# A nanobody against a sigma-70 region 4 domain

The surface this nanobody covers is largely helical, with a greasy patch near the start of the chain, a second nonpolar cluster further along, and charged side chains and exposed backbone nearby. It belongs to an RNA polymerase sigma factor 70 region 4 type 2 domain-containing protein from an Actinomycetes bacterium. All structures and outcomes here are computed, not measured, and real binding may differ.

Target: MVDALWRAIDRLDLDLKLAILLRDVAGFSYSEIGEILEITLPTVKWRIYKAREGVQLALARQGLTPATDDEQAAATG

Starting nanobody: QVQLVESGGGLVRTGGSLRLSCAASGSLSGFSRVKWYRQAPGLQREWIATIPVGFPNFYASSVEGRFTGSRENEETVYLYLNNLEPEDTAVYYCEVSRLFSDEGYWGQGTQVTVSS

Predicted complex (target, then binder):
């Protein structure tokens, strides 16, 4: 599971990869990520959304589904 | 449903050591990141450590070299506090978050008091 997670993250485009690493691995807030990367809050939200979508799809193709899929899907608005 | 319990706080003398624990119940196994914060009286809450899944730990400069995080298992994380100073006196909190979730879960905190 953890190895598949890192492989999926590693395959993301750099902008998406940085956003998900800062958010989901390091735990920075969306505002902090915007400051770190010098991008707007809507851009941060979009990048995290796309990064999470890409990783979750990659994991699902391998039969791996994290326990929080419903919460993640609800957060994609 | 997730419940968090911080424990291991107490009164110690300068130079002493403590082990704090952050224990989650419920379904946080496997994909949880733990962050430690502390709040001294009259001050803002301060981030001190992050214990990510599958990455090296991150520490605030104020505690690096003295505090060490260690994951016991997928539901329990320890924070070892060494060479404590009076400035470390605070209520210590853990925050647990699942990957791909924007929700964080907080405990009620554990008091650490360091006497001169």
């Amino acid at each position: 599971m953890v190895d598949a997670l890192w492989r999926a993250i590693d395959r993301l485009d750099l902008d998406l990869k940085l956003a998900i690493l800062l958010r989901d691995v390091a735990g920075f807030s969306y505002s902090e990520i915007g400051e770190i990367l010098e991008i707007t809050l809507p851009t941060v939200k979009w990048r995290i959304y796309k990064a999470r979508e890409g990783v979750q799809l990659a994991l699902a193709r391998q039969g791996l589904t994290p326990a929080t899929d419903d919460e993640q899907a609800a957060a994609t608005g | 449903q997730v419940q968090l319990v911080e424990s291991g706080g107490g009164l110690v003398r300068t130079g002493g050591s403590l082990r704090l624990s952050c224990a989650a119940s419920g379904s946080l196994s496997g994909f949880s990141r733990v962050k430690w914060y502390r709040q001294a009286p009259g001050l803002q809450r301060e981030w001190i450590a992050t214990i990510p899944v599958g990455f090296p730990n991150f520490y605030a400069s104020s505690v690096e070299g003295r505090f060490t995080g260690s994951r016991e298992n997928e539901e329990t994380v320890y924070l070892y506090l060494n060479n404590l100073e009076p400035e470390d006196t605070a209520v210590y909190y853990c925050e647990v978050s699942r990957l791909f979730s924007d929700e964080g879960y907080w405990g009620q905190g554990t008091q650490v008091t360091v006497s001169s």

Numbering is sequential along each chain, not by an antibody scheme. Replacements are always in the binder, and each variant is compared with the baseline, the best design so far.

## The three binding loops

What does R33N do? This CDR1 arginine hydrogen-bonds to the backbone of target R23 and D24 and rests against G27. The variant ranks lower, with no reliable pose. Asparagine is probably too short to reach the same backbone groups.

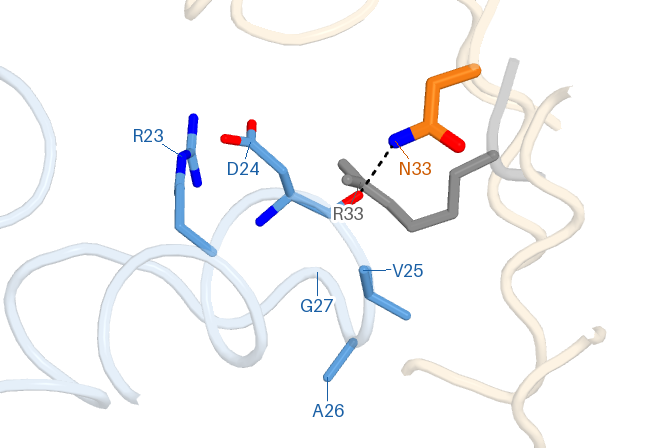
R33N beside target R23 through G27, with the old side chain gray, the new one orange and target residues blue. Each close-up shows one of several predicted models, with close polar atoms joined by dashes; the text follows the consensus of the predictions, so the two can differ.

How does P52D+G54A+L99G fare? Binder P52 lies against target V25, G54 grazes target W6, and L99 meets target L5 and D24. Predicted binding is greatly reduced, and the placement becomes uncertain. A charge beside valine or the missing leucine side chain could each be costly, but their effects are not separated.

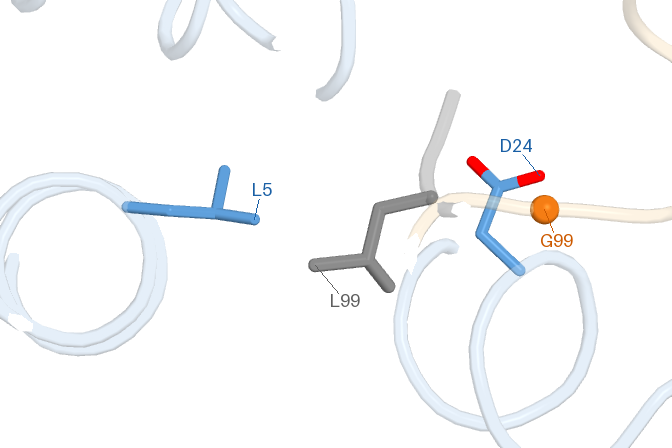
L99G with target L5 and D24.

What about V53S+L99Y? Binder V53 only brushes target V2 and W6, while L99 sits on target L5 and D24. The pair is predicted to improve binding and becomes the baseline. S53 has no steady contact, and Y99 keeps the leucine's partners. The ring may cover them more fully, though either replacement could be responsible.

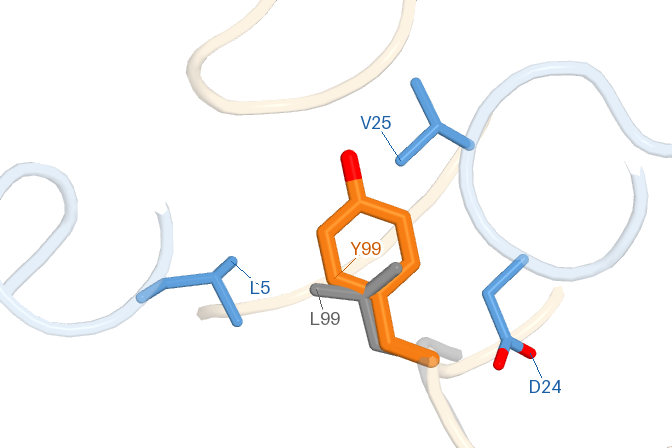
L99Y with target L5, D24 and V25.

What follows from R33V+F100S+D102F? Binder R33 bonds to target backbone. F100 nestles among target I20, R52, V55, Q56 and L59, and D102 forms salt bridges with target R23 and R52 and a hydrogen bond with Y30. This variant ranks far lower and has no dependable pose. It removes hydrogen-bond donors, a large ring and a complementary charge at once, so no single loss can be blamed.

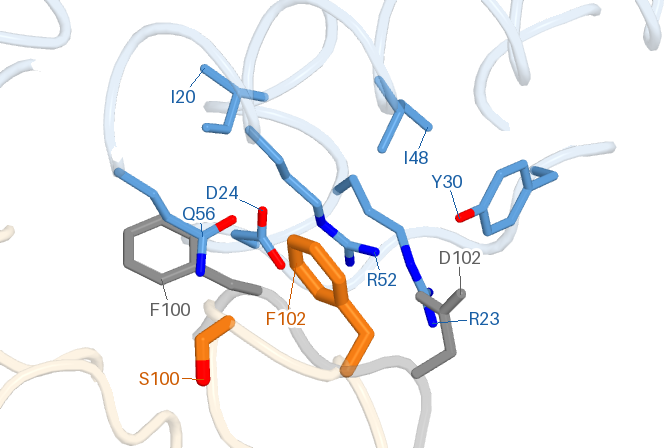
F100S and D102F laid onto the baseline pose, near target I20, R23, D24, Y30 and R52.

## CDR1 and its neighboring loops

How does F31V+F58I compare? Binder F31 covers target M1 and L5, whereas F58 hardly reaches target V25. The pair is predicted to be strongly deleterious, leaving the pose unresolved. Shrinking the better-connected F31 is a plausible cause, although it is not tested alone.

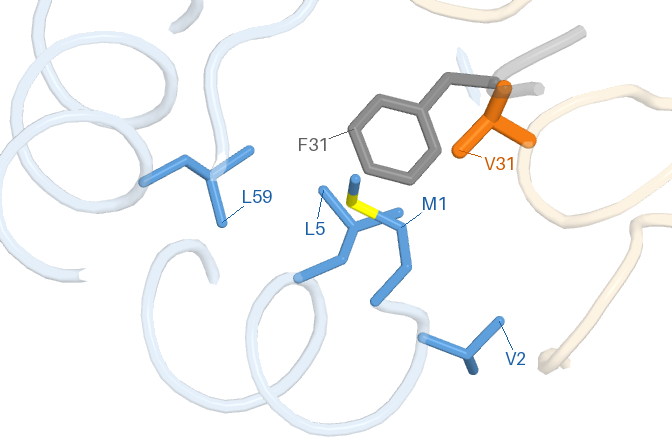
F31V with target M1, V2, L5 and L59.

What happens with R33L? The arginine bonds to the backbone of target R23 and D24 and touches A26 and G27. Leucine ranks much lower, without a trustworthy placement. Its side chain cannot donate hydrogen bonds. Taken with the asparagine result, this suggests that the position needs both reach and donors.

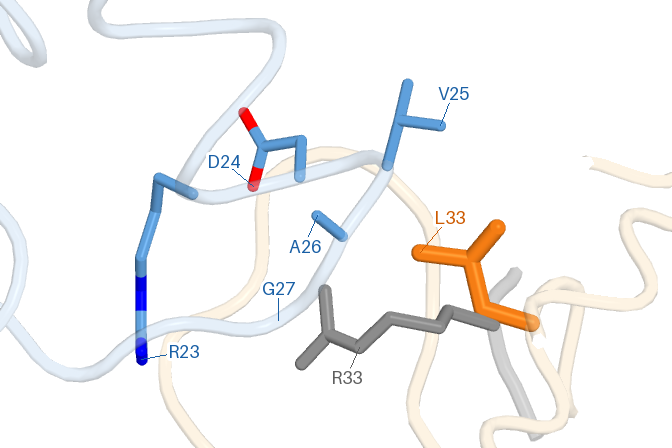
R33L with target R23 through G27.

## In and around CDR3

What is the effect of R98P, at a residue with no steady target contact? Predicted binding is greatly improved, and this becomes the baseline. Proline makes no steady contact either, but binder F55 now reaches target I9 and Y99 reaches target V25. Binder R33 also comes near the like-charged target R23. Proline restricts the backbone, so it may hold CDR3 in a shape that seats the nanobody better.

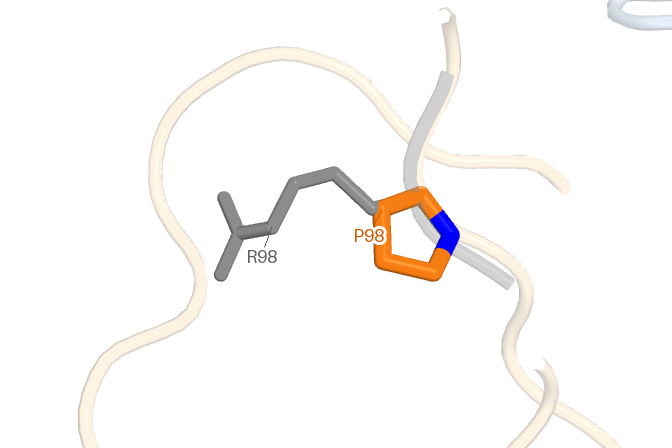
R98P, with no target residue close enough to be drawn.

Where does F31P+G54K+D102E rank? Binder F31 now lies on target M1, V2 and L5, the G54 backbone hydrogen-bonds to target W6, and D102 engages target R23, R52 and Y30. It falls far below the baseline, with no credible pose. Glutamate keeps the charge but may overreach, while proline and lysine could distort their loops. The three effects cannot be untangled.

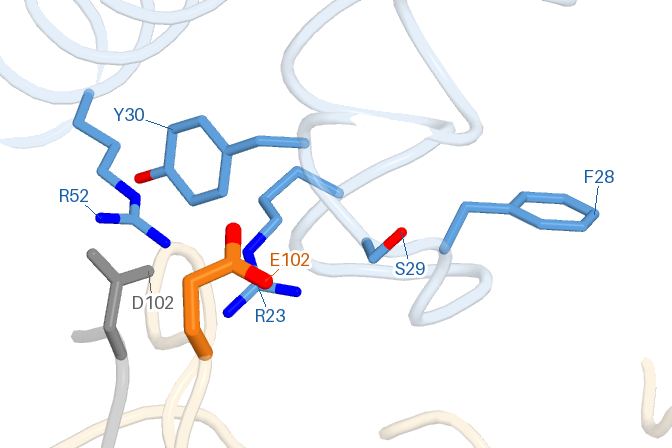
D102E laid onto the baseline pose, near target R23, Y30 and R52.

What does Y99F change? The tyrosine rests on target L5, D24 and V25. The replacement is predicted to impair binding severely. Yet phenylalanine keeps all three partners, and binder F55 adds target L5. The hydroxyl appears to matter, but the contacts do not explain why.

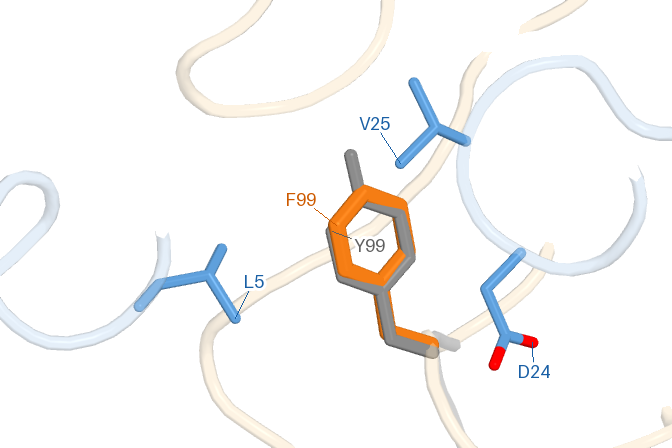
Y99F with target L5, D24 and V25.

## The rim of the interface

How does S32T+V34F+F58H perform? Binder S32 and V34 have no steady target contact, and F58 leans on target A26. The set is predicted to be beneficial and is carried forward. None of the new residues touches the target steadily, and binder R33 no longer sits close to target R23. Less repulsion or better support for the loops may help, though no replacement can be credited individually.

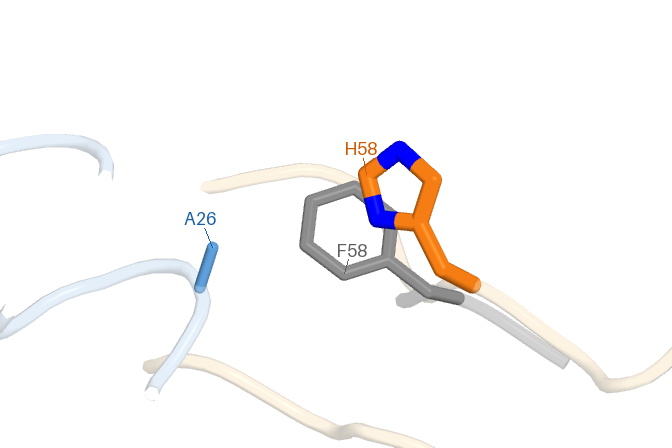
F58H with target A26.

What comes of H58F+Y99F? Binder H58 has no steady partner, while Y99 covers target L5, D24 and V25. This variant ranks lower. F58 regains target A26, F99 keeps the tyrosine's partners, and binder F100 adds target P66, so extra contacts do not guarantee a better design. Y99F could account for the decline, given its earlier result, which leaves position 58 unsettled.

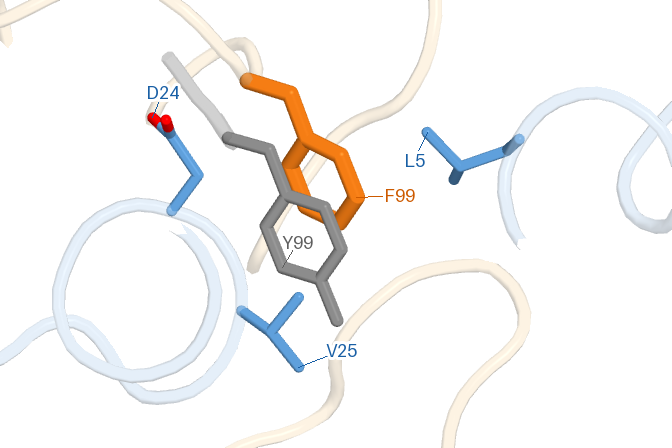
Y99F with target L5, D24 and V25.

## The two nonpolar patches

What about F55Y+Y99I? Binder F55 sits among target W6, I9, L21 and V25, and Y99 lies on target L5, D24 and V25. Predicted binding is sharply reduced, and no firm pose emerges. A hydroxyl may suit the greasy patch poorly, and isoleucine gives up both ring and hydroxyl at position 99.

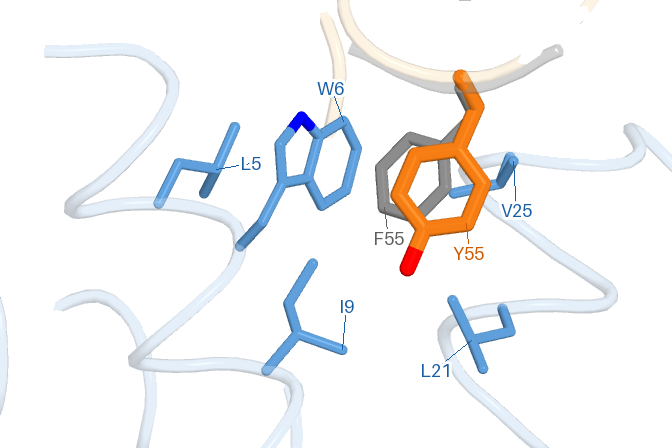
F55Y with target L5, W6, I9, L21 and V25.

How does F100Y+S101L fare? Binder F100 fits against target I20, R52, V55, Q56 and L59. Its backbone bonds to target D24, and that of S101 to target R52. The pair ranks far lower and cannot be placed reliably. Either larger side chain might displace the loop and break those backbone bonds.

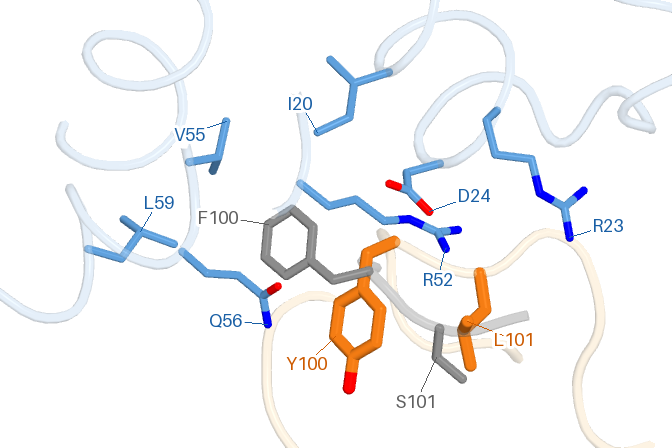
F100Y and S101L laid onto the baseline pose, near target I20, D24, R52, V55, Q56 and L59.

What results from G54M+F55L+S101W? Binder G54 and S101 make backbone hydrogen bonds to target W6 and R52 respectively, and F55 occupies the greasy patch. The combination is predicted to be highly deleterious, with its placement in doubt. Bulk at two close backbone approaches may cause crowding, and leucine offers less surface than phenylalanine.

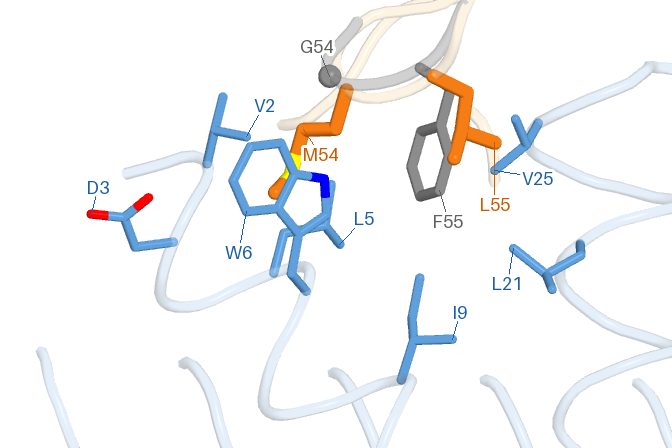
F55L and G54M laid onto the baseline pose, near target V2, L5, W6, I9, L21 and V25.

How does K35R+F55V+D102N compare? Binder K35 hydrogen-bonds to the backbone of target G27, F55 fills the patch by target W6, and D102 pairs with target R23 and R52. It ranks much lower, again without a dependable pose. Valine probably underfills the patch and neutral asparagine cannot form salt bridges, while the arginine's own effect is unknown.

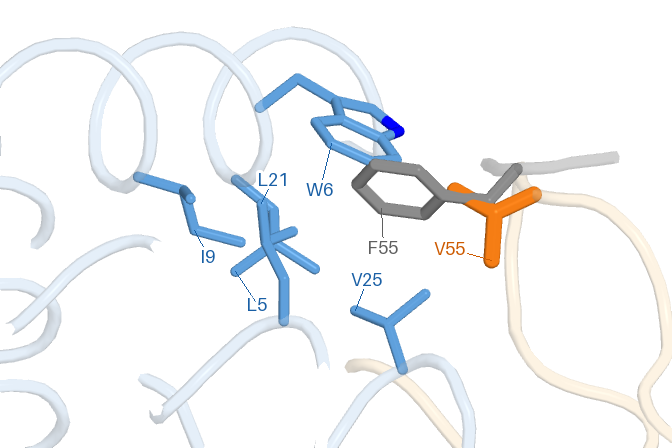
F55V with target L5, W6, I9, L21 and V25.

What does F55W+Y99F do? Binder F55 contacts target W6, I9, L21 and V25, and Y99 contacts target L5, D24 and V25. The pair is predicted to impair binding. W55 keeps its predecessor's partners and adds target L5, while F99 retains those of tyrosine. The patch seems to have room for tryptophan, but with Y99F present its merit remains uncertain.

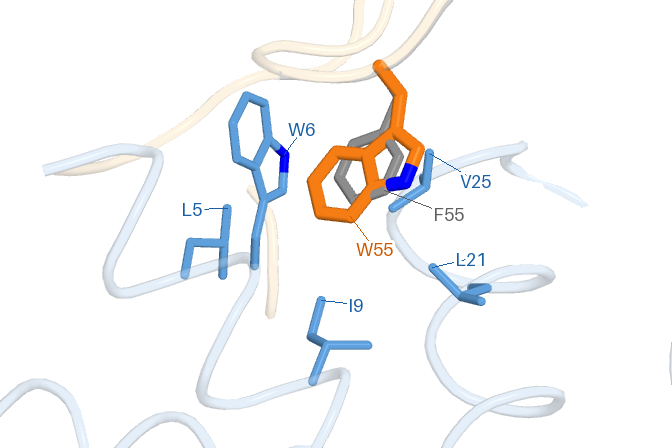
F55W with target L5, W6, I9, L21 and V25.

## What this target wants from a binder

The best design carries S32T+V34F+V53S+F58H+R98P+L99Y. It ranks far higher than the start and has a confidently predicted interface.

Final nanobody: QVQLVESGGGLVRTGGSLRLSCAASGSLSGFTRFKWYRQAPGLQREWIATIPSGFPNHYASSVEGRFTGSRENEETVYLYLNNLEPEDTAVYYCEVSPYFSDEGYWGQGTQVTVSS

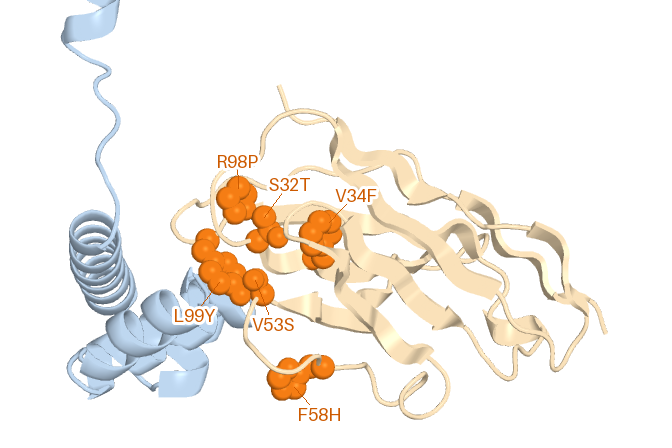
The final complex, with the target pale blue, the binder pale orange and side chains that differ from the start as orange spheres.

The predictions favor aromatic rings on the nonpolar surfaces: binder F31 over target M1, V2 and L5, binder F55 among target W6, I9, L21 and V25, and binder F100 against target I20, V55 and L59. Binder position 99, on target L5, D24 and V25, prefers tyrosine to phenylalanine.

Polar contacts complete the modelled interface. Binder R33 and K35 offer long hydrogen-bond donors to target backbone, and binder D102 places an acid by target R23, R52 and Y30. Binder G54 and S101 are small residues whose backbones bond to the target. Behind these contacts, proline is strongly favored over arginine at binder position 98, perhaps because it shapes the loop.

The clearest things to avoid are shortening binder R33 and removing the Y99 hydroxyl. Shrinking the rings, enlarging binder G54 or S101, and altering binder D102 also look unfavorable, though that evidence comes only from combined replacements.